# Designing a minibinder against a 5'-deoxynucleotidase

The target is a 5'-deoxynucleotidase, possibly one domain of it, from a Candidatus Saccharibacteria bacterium.

Target sequence: MEKPTHEQVQGLIGEVVIPFYMVERDMLLPNMPEGRRRNENDAEHSWSVAMLACTLAPHIDEKLDVGLVAQFAIVHDLVEVFANDTSVWADSTALDSKENNEAKALEQLKQNFGHFPWLTETVEAYEAQESDEARYVRAIDKYIALCIRFMDGGEFYREKGITKHKFDKNLATHRVKAHGHKGVAEYYEAIRTLYEQHPEHFAPPSTRGQDTTA

The site is mostly helical. It combines nonpolar residues (Pro19, Met22, Val23, Val81), acids (Glu15, Asp26, Asp42, Glu80) and a lysine-rich region around Phe167. The binder has 92 residues, forming two helices joined by an aspartate-rich loop.

Starting binder: VSPEAYDPFRERFREAQRNYQNAMNDLRDEYRRRIRRRRDGDDDDGDGFFFDDSEDYRELRREAVRGMRKAFRKFRRQQREIARELKEAEQR

Predicted structure:
């Protein structure tokens, strides 16, 4: 296998690693010091998924290859954030679908980083969602989101006006992905039950037209 | 080649670096402003329960990352151009 040039390595740093530090997910970190509230970045997210997924793997499915789990966790967010270079689209219906955008992102990664076969092959294998390890990591990615959010005691949901009803309504797709691995599904349902036991985490239902005074 | 002959090239390398840093900072700041405006102006009847899974949020990240990659590639082109010109000047 040919050695990468220093320019190719710098390309990986400048086009992948640094942007992952710089862009934030819509996950407000719990319990940050006052005046330092911030969202989780993509690098922190990837580390958190890898930490939890690798730690739990031997306990909930001894057949998982923990090394492959770690590799998938490292790359799992690349397709979602890596846009193609084309800014002009022909027809928005097919081109704007989530699956179409992800396919274009994967193609762009292969074009830009095809000289790093581990990277492009691992991203492609993860995105196929055909191995137990890939489905496990995607399930952990959904499970950890509920775990982390729970830790702020409901501050985020109350601040954003998220009722229990809105929470339940929006879980459907999230749950499907979390249930992609049977062992993770058990943990996911356990944290869901914990949210049901803590209604104070949610905003109260709206009471229209009510005039509230002290 | 005298040390003073390198000074214009050193300044061009520094300018390219400053331009890259400024572009990255501007992209990060614009991304943060767009995220903040989305949170503050959201009527919240949409599908944005988990904002990290929202397609709108993902698109904002893609735009930011695309810009950062473009800024980096421009920086690398400028570096290569300056290096080539310096090498040519050294051969005179």
């Amino acid at each position: 296998m040919e050695k990468p040039t220093h320019e190719q390595v710098q390309g990986l740093i400048g086009e992948v690693v640094i942007p992952f530090y710089m862009v934030e997910r819509d996950m407000l970190l719990p319990n940050m010091p006052e005046g330092r509230r911030r969202n989780e970045n993509d690098a922190e997210h990837s580390w958190s998924v890898a930490m939890l997924a690798c730690t739990l793997a031997p306990h909930i499915d001894e057949k998982l290859d923990v090394g492959l789990v770690a590799q998938f966790a490292i790359v799992h967010d690349l397709v979602e954030v890596f846009a193609n270079d084309t800014s002009v689209w022909a027809d928005s219906t097919a081109l704007d679908s989530k699956e179409n955008n992800e396919a274009k992102a994967l193609e762009q990664l292969k074009q830009n980083f095809g000289h790093f076969p581990w990277l492009t092959e691992t991203v492609e294998a993860y995105e196929a969602q055909e191995s137990d390890e890939a489905r496990y990591v995607r399930a952990i990615d959904k499970y950890i989101a509920l775990c982390i959010r729970f830790m702020d005691g409901g501050e985020f949901y109350r601040e954003k006006g998220i009722t229990k009803h809105k929470f339940d309504k929006n879980l459907a797709t999230h749950r499907v992905k979390a249930h992609g691995h049977k062992g993770v599904a058990e943990y996911y349902e356990a944290i869901r039950t914990l949210y049901e036991q803590h209604p104070e985490h949610f905003a109260p239902p709206s009471t229209r037209g009510q005039d509230t005074t002290a | 080649v005298s040390p003073e002959a390198y000074d214009p090239f050193r300044e061009r390398f520094r300018e390219a670096q400053r331009n890259y840093q400024n572009a990255m900072n501007d992209l990060r700041d614009e991304y943060r402003r767009r995220i903040r405006r989305r949170r503050d102006g959201d009527d919240d009847d949409g599908d944005g329960f988990f904002f990290d899974d929202s397609e709108d949020y993902r698109e904002l990240r893609r735009e930011a990352v695309r810009g950062m990659r473009k800024a980096f590639r421009k920086f690398r082109r400028q570096q290569r151009e300056i290096a080539r010109e310096l090498k040519e000047a050294e051969q005179r």

All structures and changes in binding here come from prediction, not experiment. Each variant is compared with the template, the best design so far. Changes are always in the binder, and target residues are marked as such.

## Variant 1

Y57K+R62W leaves predicted binding unchanged. On helix 2, Lys57 trades tyrosine's hydrogen bonds for a salt bridge to the target's Asp26. Trp62 loses a hydrogen bond to the backbone of target Glu80 but packs against target Trp89 and Asn101. Gains and losses may cancel.

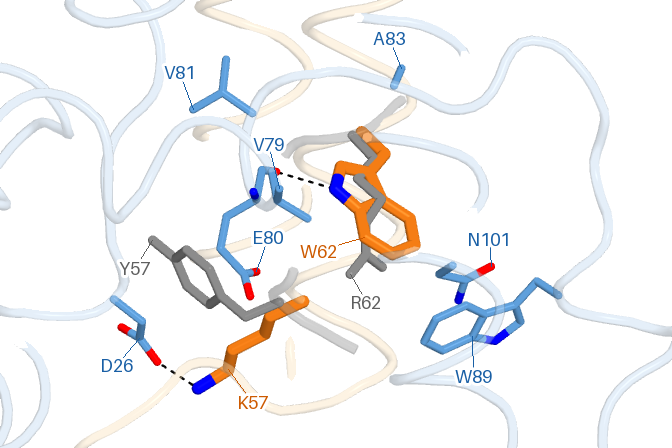
R62W and Y57K near target Asp26, Glu80 and Trp89, with old side chains gray, new ones orange and target residues blue. Each close-up shows one of several predicted models, with close polar atoms joined by dashes; a bond that most other predictions lack is treated as absent in the text.

## Variant 2

R58D+R76K is predicted to be tolerated. Asp58 turns a salt bridge with the target's Glu80 into a like-charge pairing, but also removes a positive charge from beside target Lys98 and Lys177, which may compensate. Lys76 hydrogen-bonds to target Gln10 instead of the Glu7 backbone.

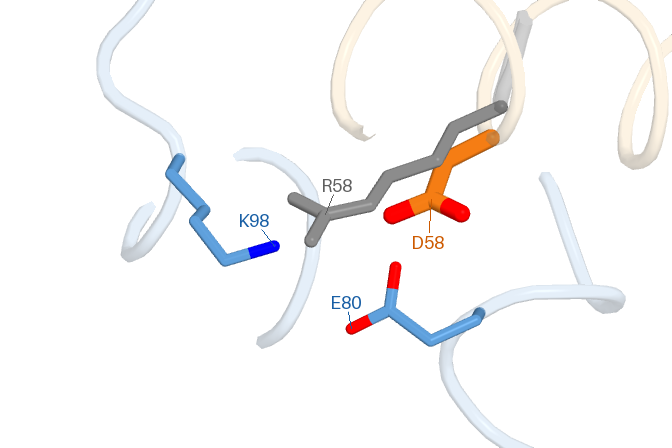
R58D with target Glu80 and Lys98.

## Variant 3

With E59Y+R61Q+R66N+R69L, predicted binding is reduced. Gln61 keeps only a hydrogen bond where arginine formed a salt bridge with the target's Asp42, and Leu69 gives up salt bridges to target Glu15 and Asp85. Asn66 loses a hydrogen bond, while position 59 hardly participates. Removing three arginines from an acidic surface is a plausible cause, though no change is isolated.

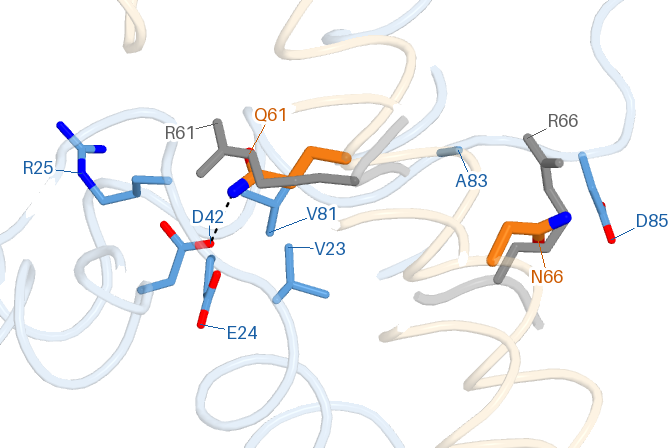
R61Q and R66N near target Asp42, Val81 and Asp85.

## Variant 4

F49L+Y57L makes no appreciable difference to predicted binding. In the loop, Leu49 gains packing against the target's Ile162, Lys166 and Asn170. Leu57 still touches target Asp26 but cannot hydrogen-bond through its side chain, again suggesting that the tyrosine's bonds are dispensable.

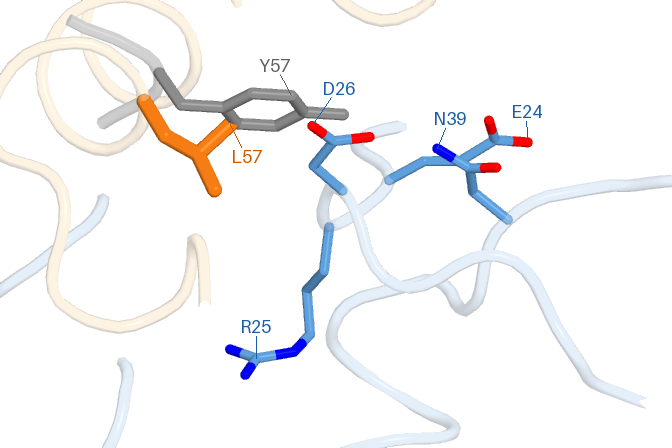
Y57L with target Arg25, Asp26 and Asn39.

## Variant 5

E55W+R61F is expected to hurt binding. Position 55 only grazes the target, before and after. Phe61 still packs on the target's Val23, but puts an uncharged ring against Asp42, where arginine supplied a counter-charge. That lost salt bridge is the likelier explanation.

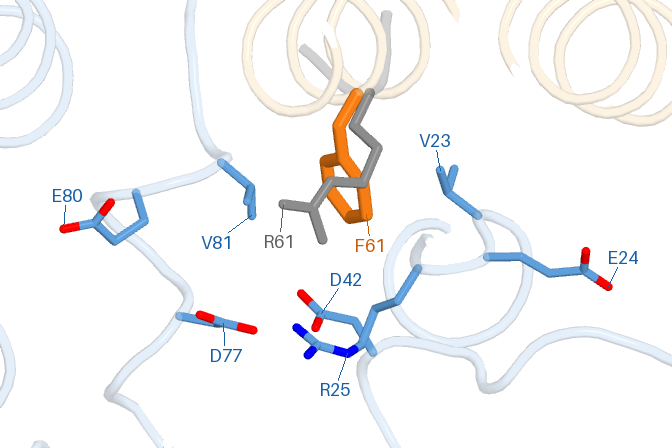
R61F among target Val23, Asp42, Asp77 and Glu80.

## Variant 6

Y57A+R62F+F72L+R76L is predicted to be severely damaging. No reliable bound arrangement emerges, so new contacts cannot be read. In the template, Phe72 lies over the target's Gly11 and Gly14, where the absence of side chains suits a flat ring. Losing that ring may matter, as may removing the hydrogen bonds of Tyr57, Arg62 and Arg76 together.

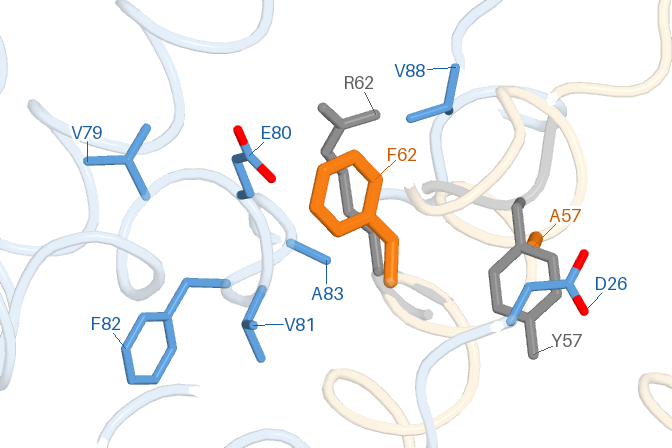
R62F and Y57A near target Asp26, Glu80 and Val81.

## Variant 7

Predicted binding is unchanged by R28G+R69Q. Gly28, on helix 1, largely lets go of the target's Met22. Gln69 loses both salt bridges but still packs on target Glu15 and hydrogen-bonds to its backbone. Charge at 69 thus appears optional, which shifts suspicion in variant 3 toward position 61.

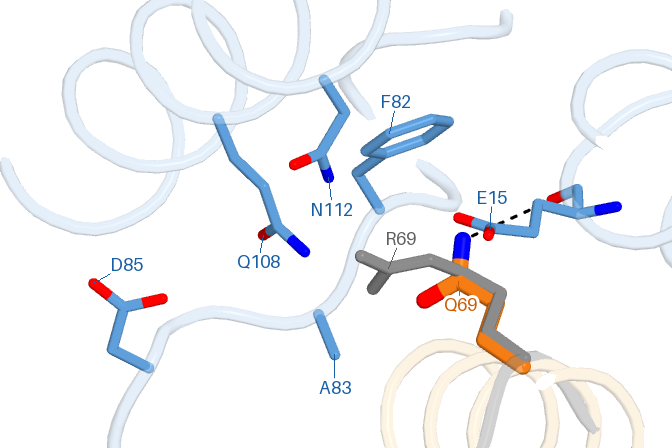
R69Q with target Glu15, Phe82 and Asp85.

## Variant 8

Y31H+A83L improves predicted binding and becomes the template. The smaller His31 keeps tyrosine's packing on the target's Val23 and its hydrogen bond to the Glu24 backbone. Nearby, binder Arg32 and Arg39 gain packing on target Glu24 and Phe156. Position 83 makes no lasting contact either way, although leucine could stabilize the binder itself. Neither change can be credited alone.

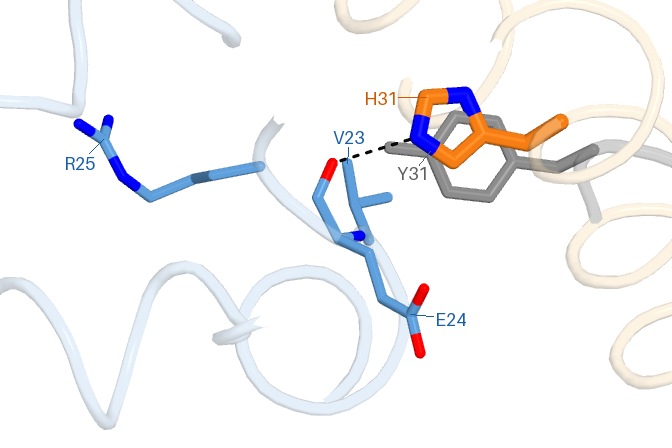
Y31H beside target Val23, Glu24 and Arg25.

## Variant 9

F51Y+R58N+K70R+R73L is predicted to be tolerated. Phe51 sat among the target's Leu146, Phe167 and Leu171, whereas the more polar Tyr51 lies against Asp26. Asn58 and Leu73 lose their salt bridges, and position 70 stays peripheral. The contacts do not explain why these losses cost so little.

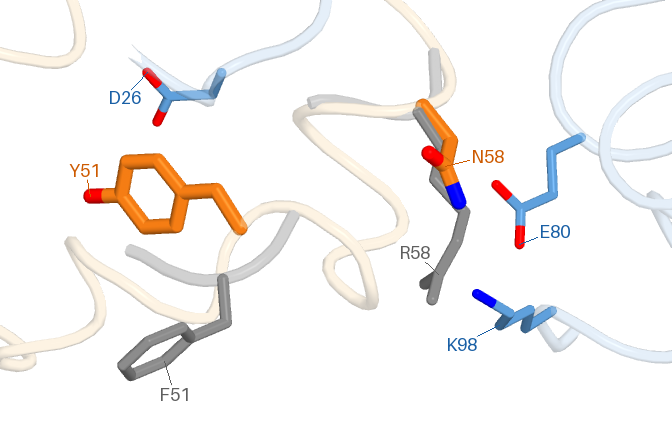
F51Y and R58N near target Asp26, Glu80 and Lys98, with the old binder overlaid on the new pose.

## Variant 10

D52S+D53E leaves predicted binding about where it was. Ser52 exchanges a salt bridge with the target's Arg25 for a hydrogen bond to Asp26, and Glu53 loses the bridges to target Lys142 and Lys177. Ion pairs on a presumably mobile loop may be worth little.

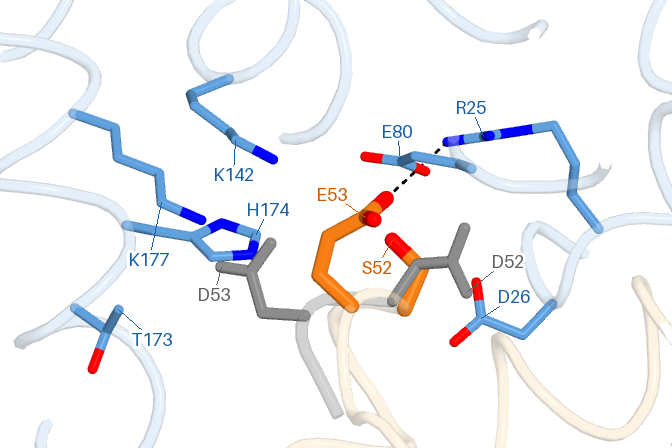
D53E and D52S near target Arg25, Asp26, Lys142 and Lys177.

## Variant 11

G48L+F50T is expected neither to help nor to hurt. Leu48 finds no stable partner, and the small, polar Thr50 gives up phenylalanine's packing on the target's Ile162 and Asn170. This part of the loop seems permissive.

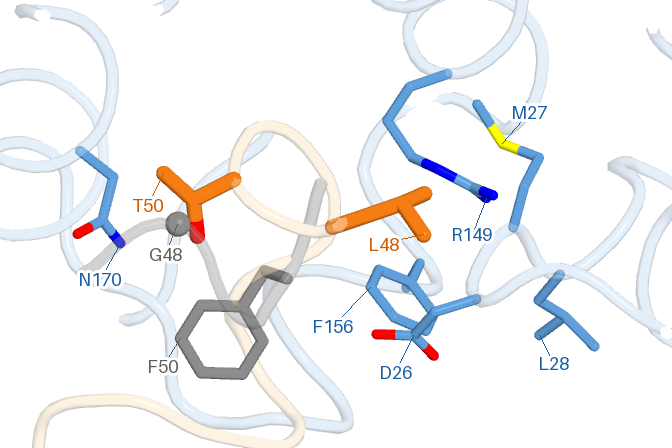
F50T and G48L near target Asp26, Phe156 and Asn170, with the old binder overlaid on the new pose.

## Variant 12

I35M+D47P+Y57I+R66Q is predicted to be advantageous, and all four changes join the template. The longer Met35 reaches the target's Glu24, which isoleucine did not. Ile57 and Gln66 make lighter contacts than their predecessors, while binder Asp53 leaves its lysine partners for target Arg25 and Asp26. Pro47 scarcely meets the target but might stiffen the loop. The gain belongs to the set as a whole.

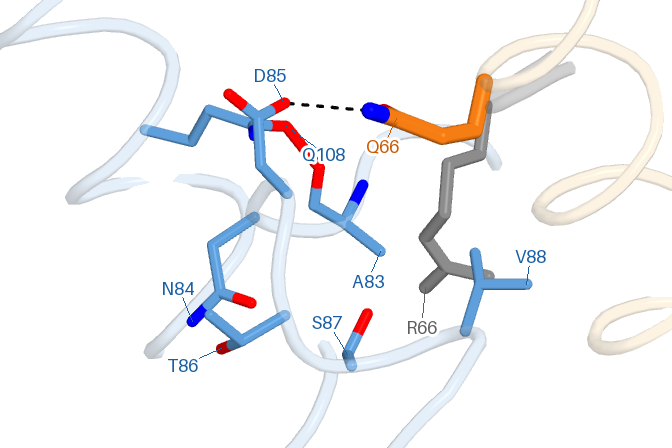
R66Q near target Asn84, Asp85, Thr86 and Gln108.

## Variant 13

Y20G+D53M+A64Y+M68I sharply reduces predicted binding. Tyr64 brings a large ring against the target's Val23, Ile68 loses contact with that valine, and Met53 abandons target Arg25 and Asp26. On helix 1, binder Arg28 and His31 lose their hold on target residues 22 to 24. Crowding at 64 may displace this helix, though Gly20 could also weaken it.

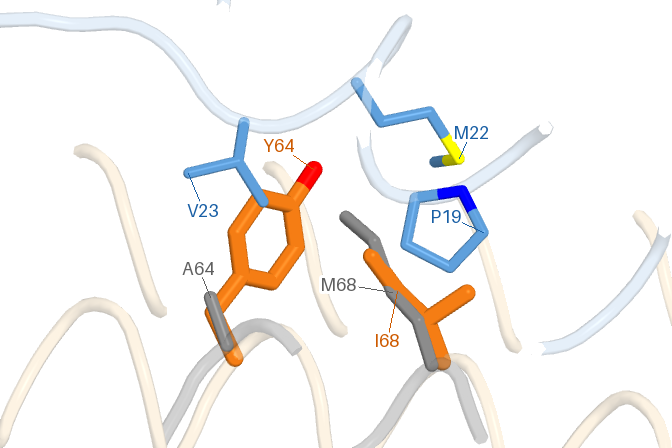
M68I and A64Y against target Pro19, Met22 and Val23.

## Variant 14

R58K+M68F is predicted to be tolerated. Lys58 preserves the salt bridge to the target's Glu80, and Phe68 covers target Pro19, Met22 and Val23 as methionine did. Both retain the chemistry of the residue they replace.

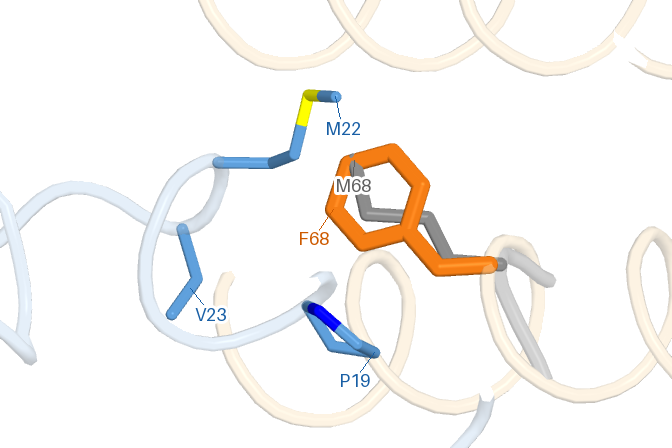
M68F against target Pro19, Met22 and Val23.

## Variant 15

With M35I+F50L+F72Y+R76D, predicted binding is unchanged. Tyr72 keeps a ring over the target's two glycines and adds a hydrogen bond to the Gln10 backbone. Leu50 still packs on target Tyr157 and Ile162. Ile35 loses target Glu24 and Asp76 loses Glu7, so neither contact looks essential.

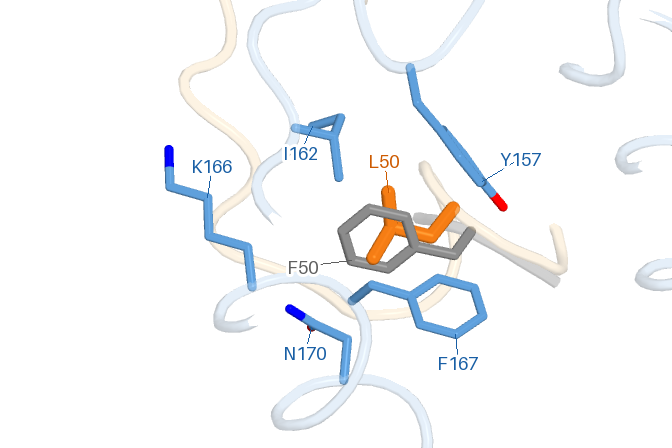
F50L near target Tyr157, Ile162 and Asn170.

## Variant 16

M35S+E55T+R61T+A64M is expected to hurt binding badly. In this template, Arg61 forms salt bridges with the target's Asp42, Asp77 and Glu80, and the short, neutral threonine loses them all. Met64 presses on target Val23, and binder Arg28 and His31 disengage, echoing variant 13. Ser35 and Thr55 make no lasting contact. Lost charge and crowding probably both contribute.

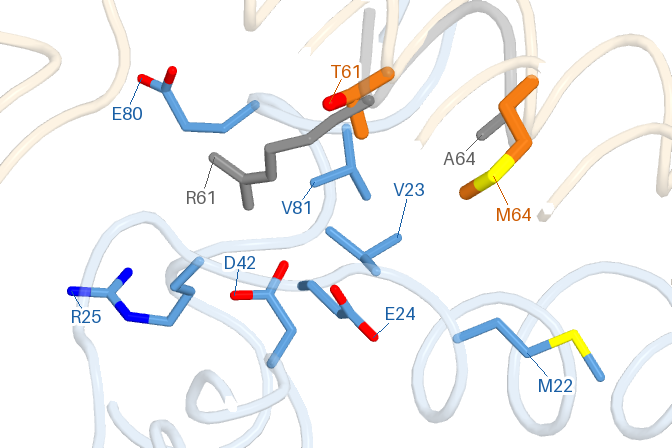
R61T and A64M near target Val23, Asp42 and Glu80.

## Variant 17

F49Y+M68F leaves predicted binding unchanged. Tyr49 leaves the target's Ile162 and only brushes Asp26. Phe68 again reproduces methionine's contacts, suggesting that this nonpolar patch accepts either side chain.

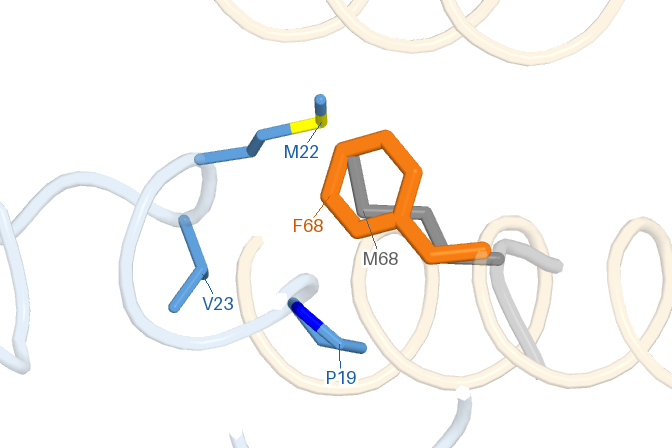
M68F with target Pro19, Met22 and Val23.

## What this target wants

The best design is variant 12, carrying Y31H+I35M+D47P+Y57I+R66Q+A83L. Its interface is modelled with confidence, and its predicted binding is greatly improved over the start.

Final binder: VSPEAYDPFRERFREAQRNYQNAMNDLRDEHRRRMRRRRDGDDDDGPGFFFDDSEDIRELRREAVQGMRKAFRKFRRQQREILRELKEAEQR

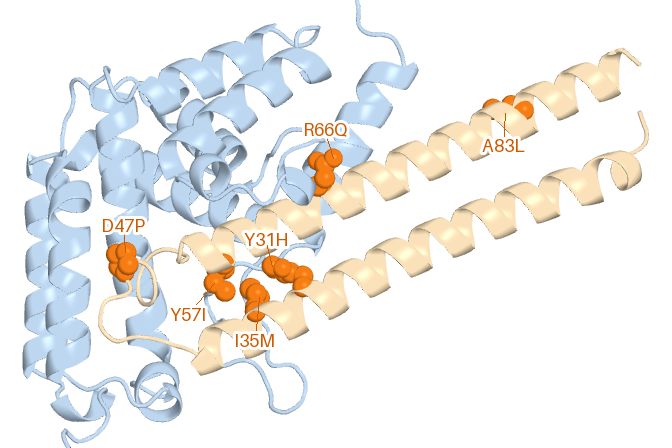
The final complex, with the target pale blue, the binder pale orange and side chains that differ from the start as orange spheres.

The predictions favor a long, positive side chain at binder position 61, reaching the target's Asp42, Asp77 and Glu80. Every variant lacking Arg61 fares worse, although each has other changes too. They also favor methionine or phenylalanine at 68, over target Pro19, Met22 and Val23, and an aromatic ring at 72, over target Gly11 and Gly14. On helix 1, His31 holds target Val23 and the Glu24 backbone.

Positions 57 and 58 and much of the loop accept varied chemistry, so not every salt bridge needs preserving. The changes to avoid, on these predictions, are neutralizing 61, enlarging Ala64, and stripping the contacts at 57, 62, 72 and 76 all at once.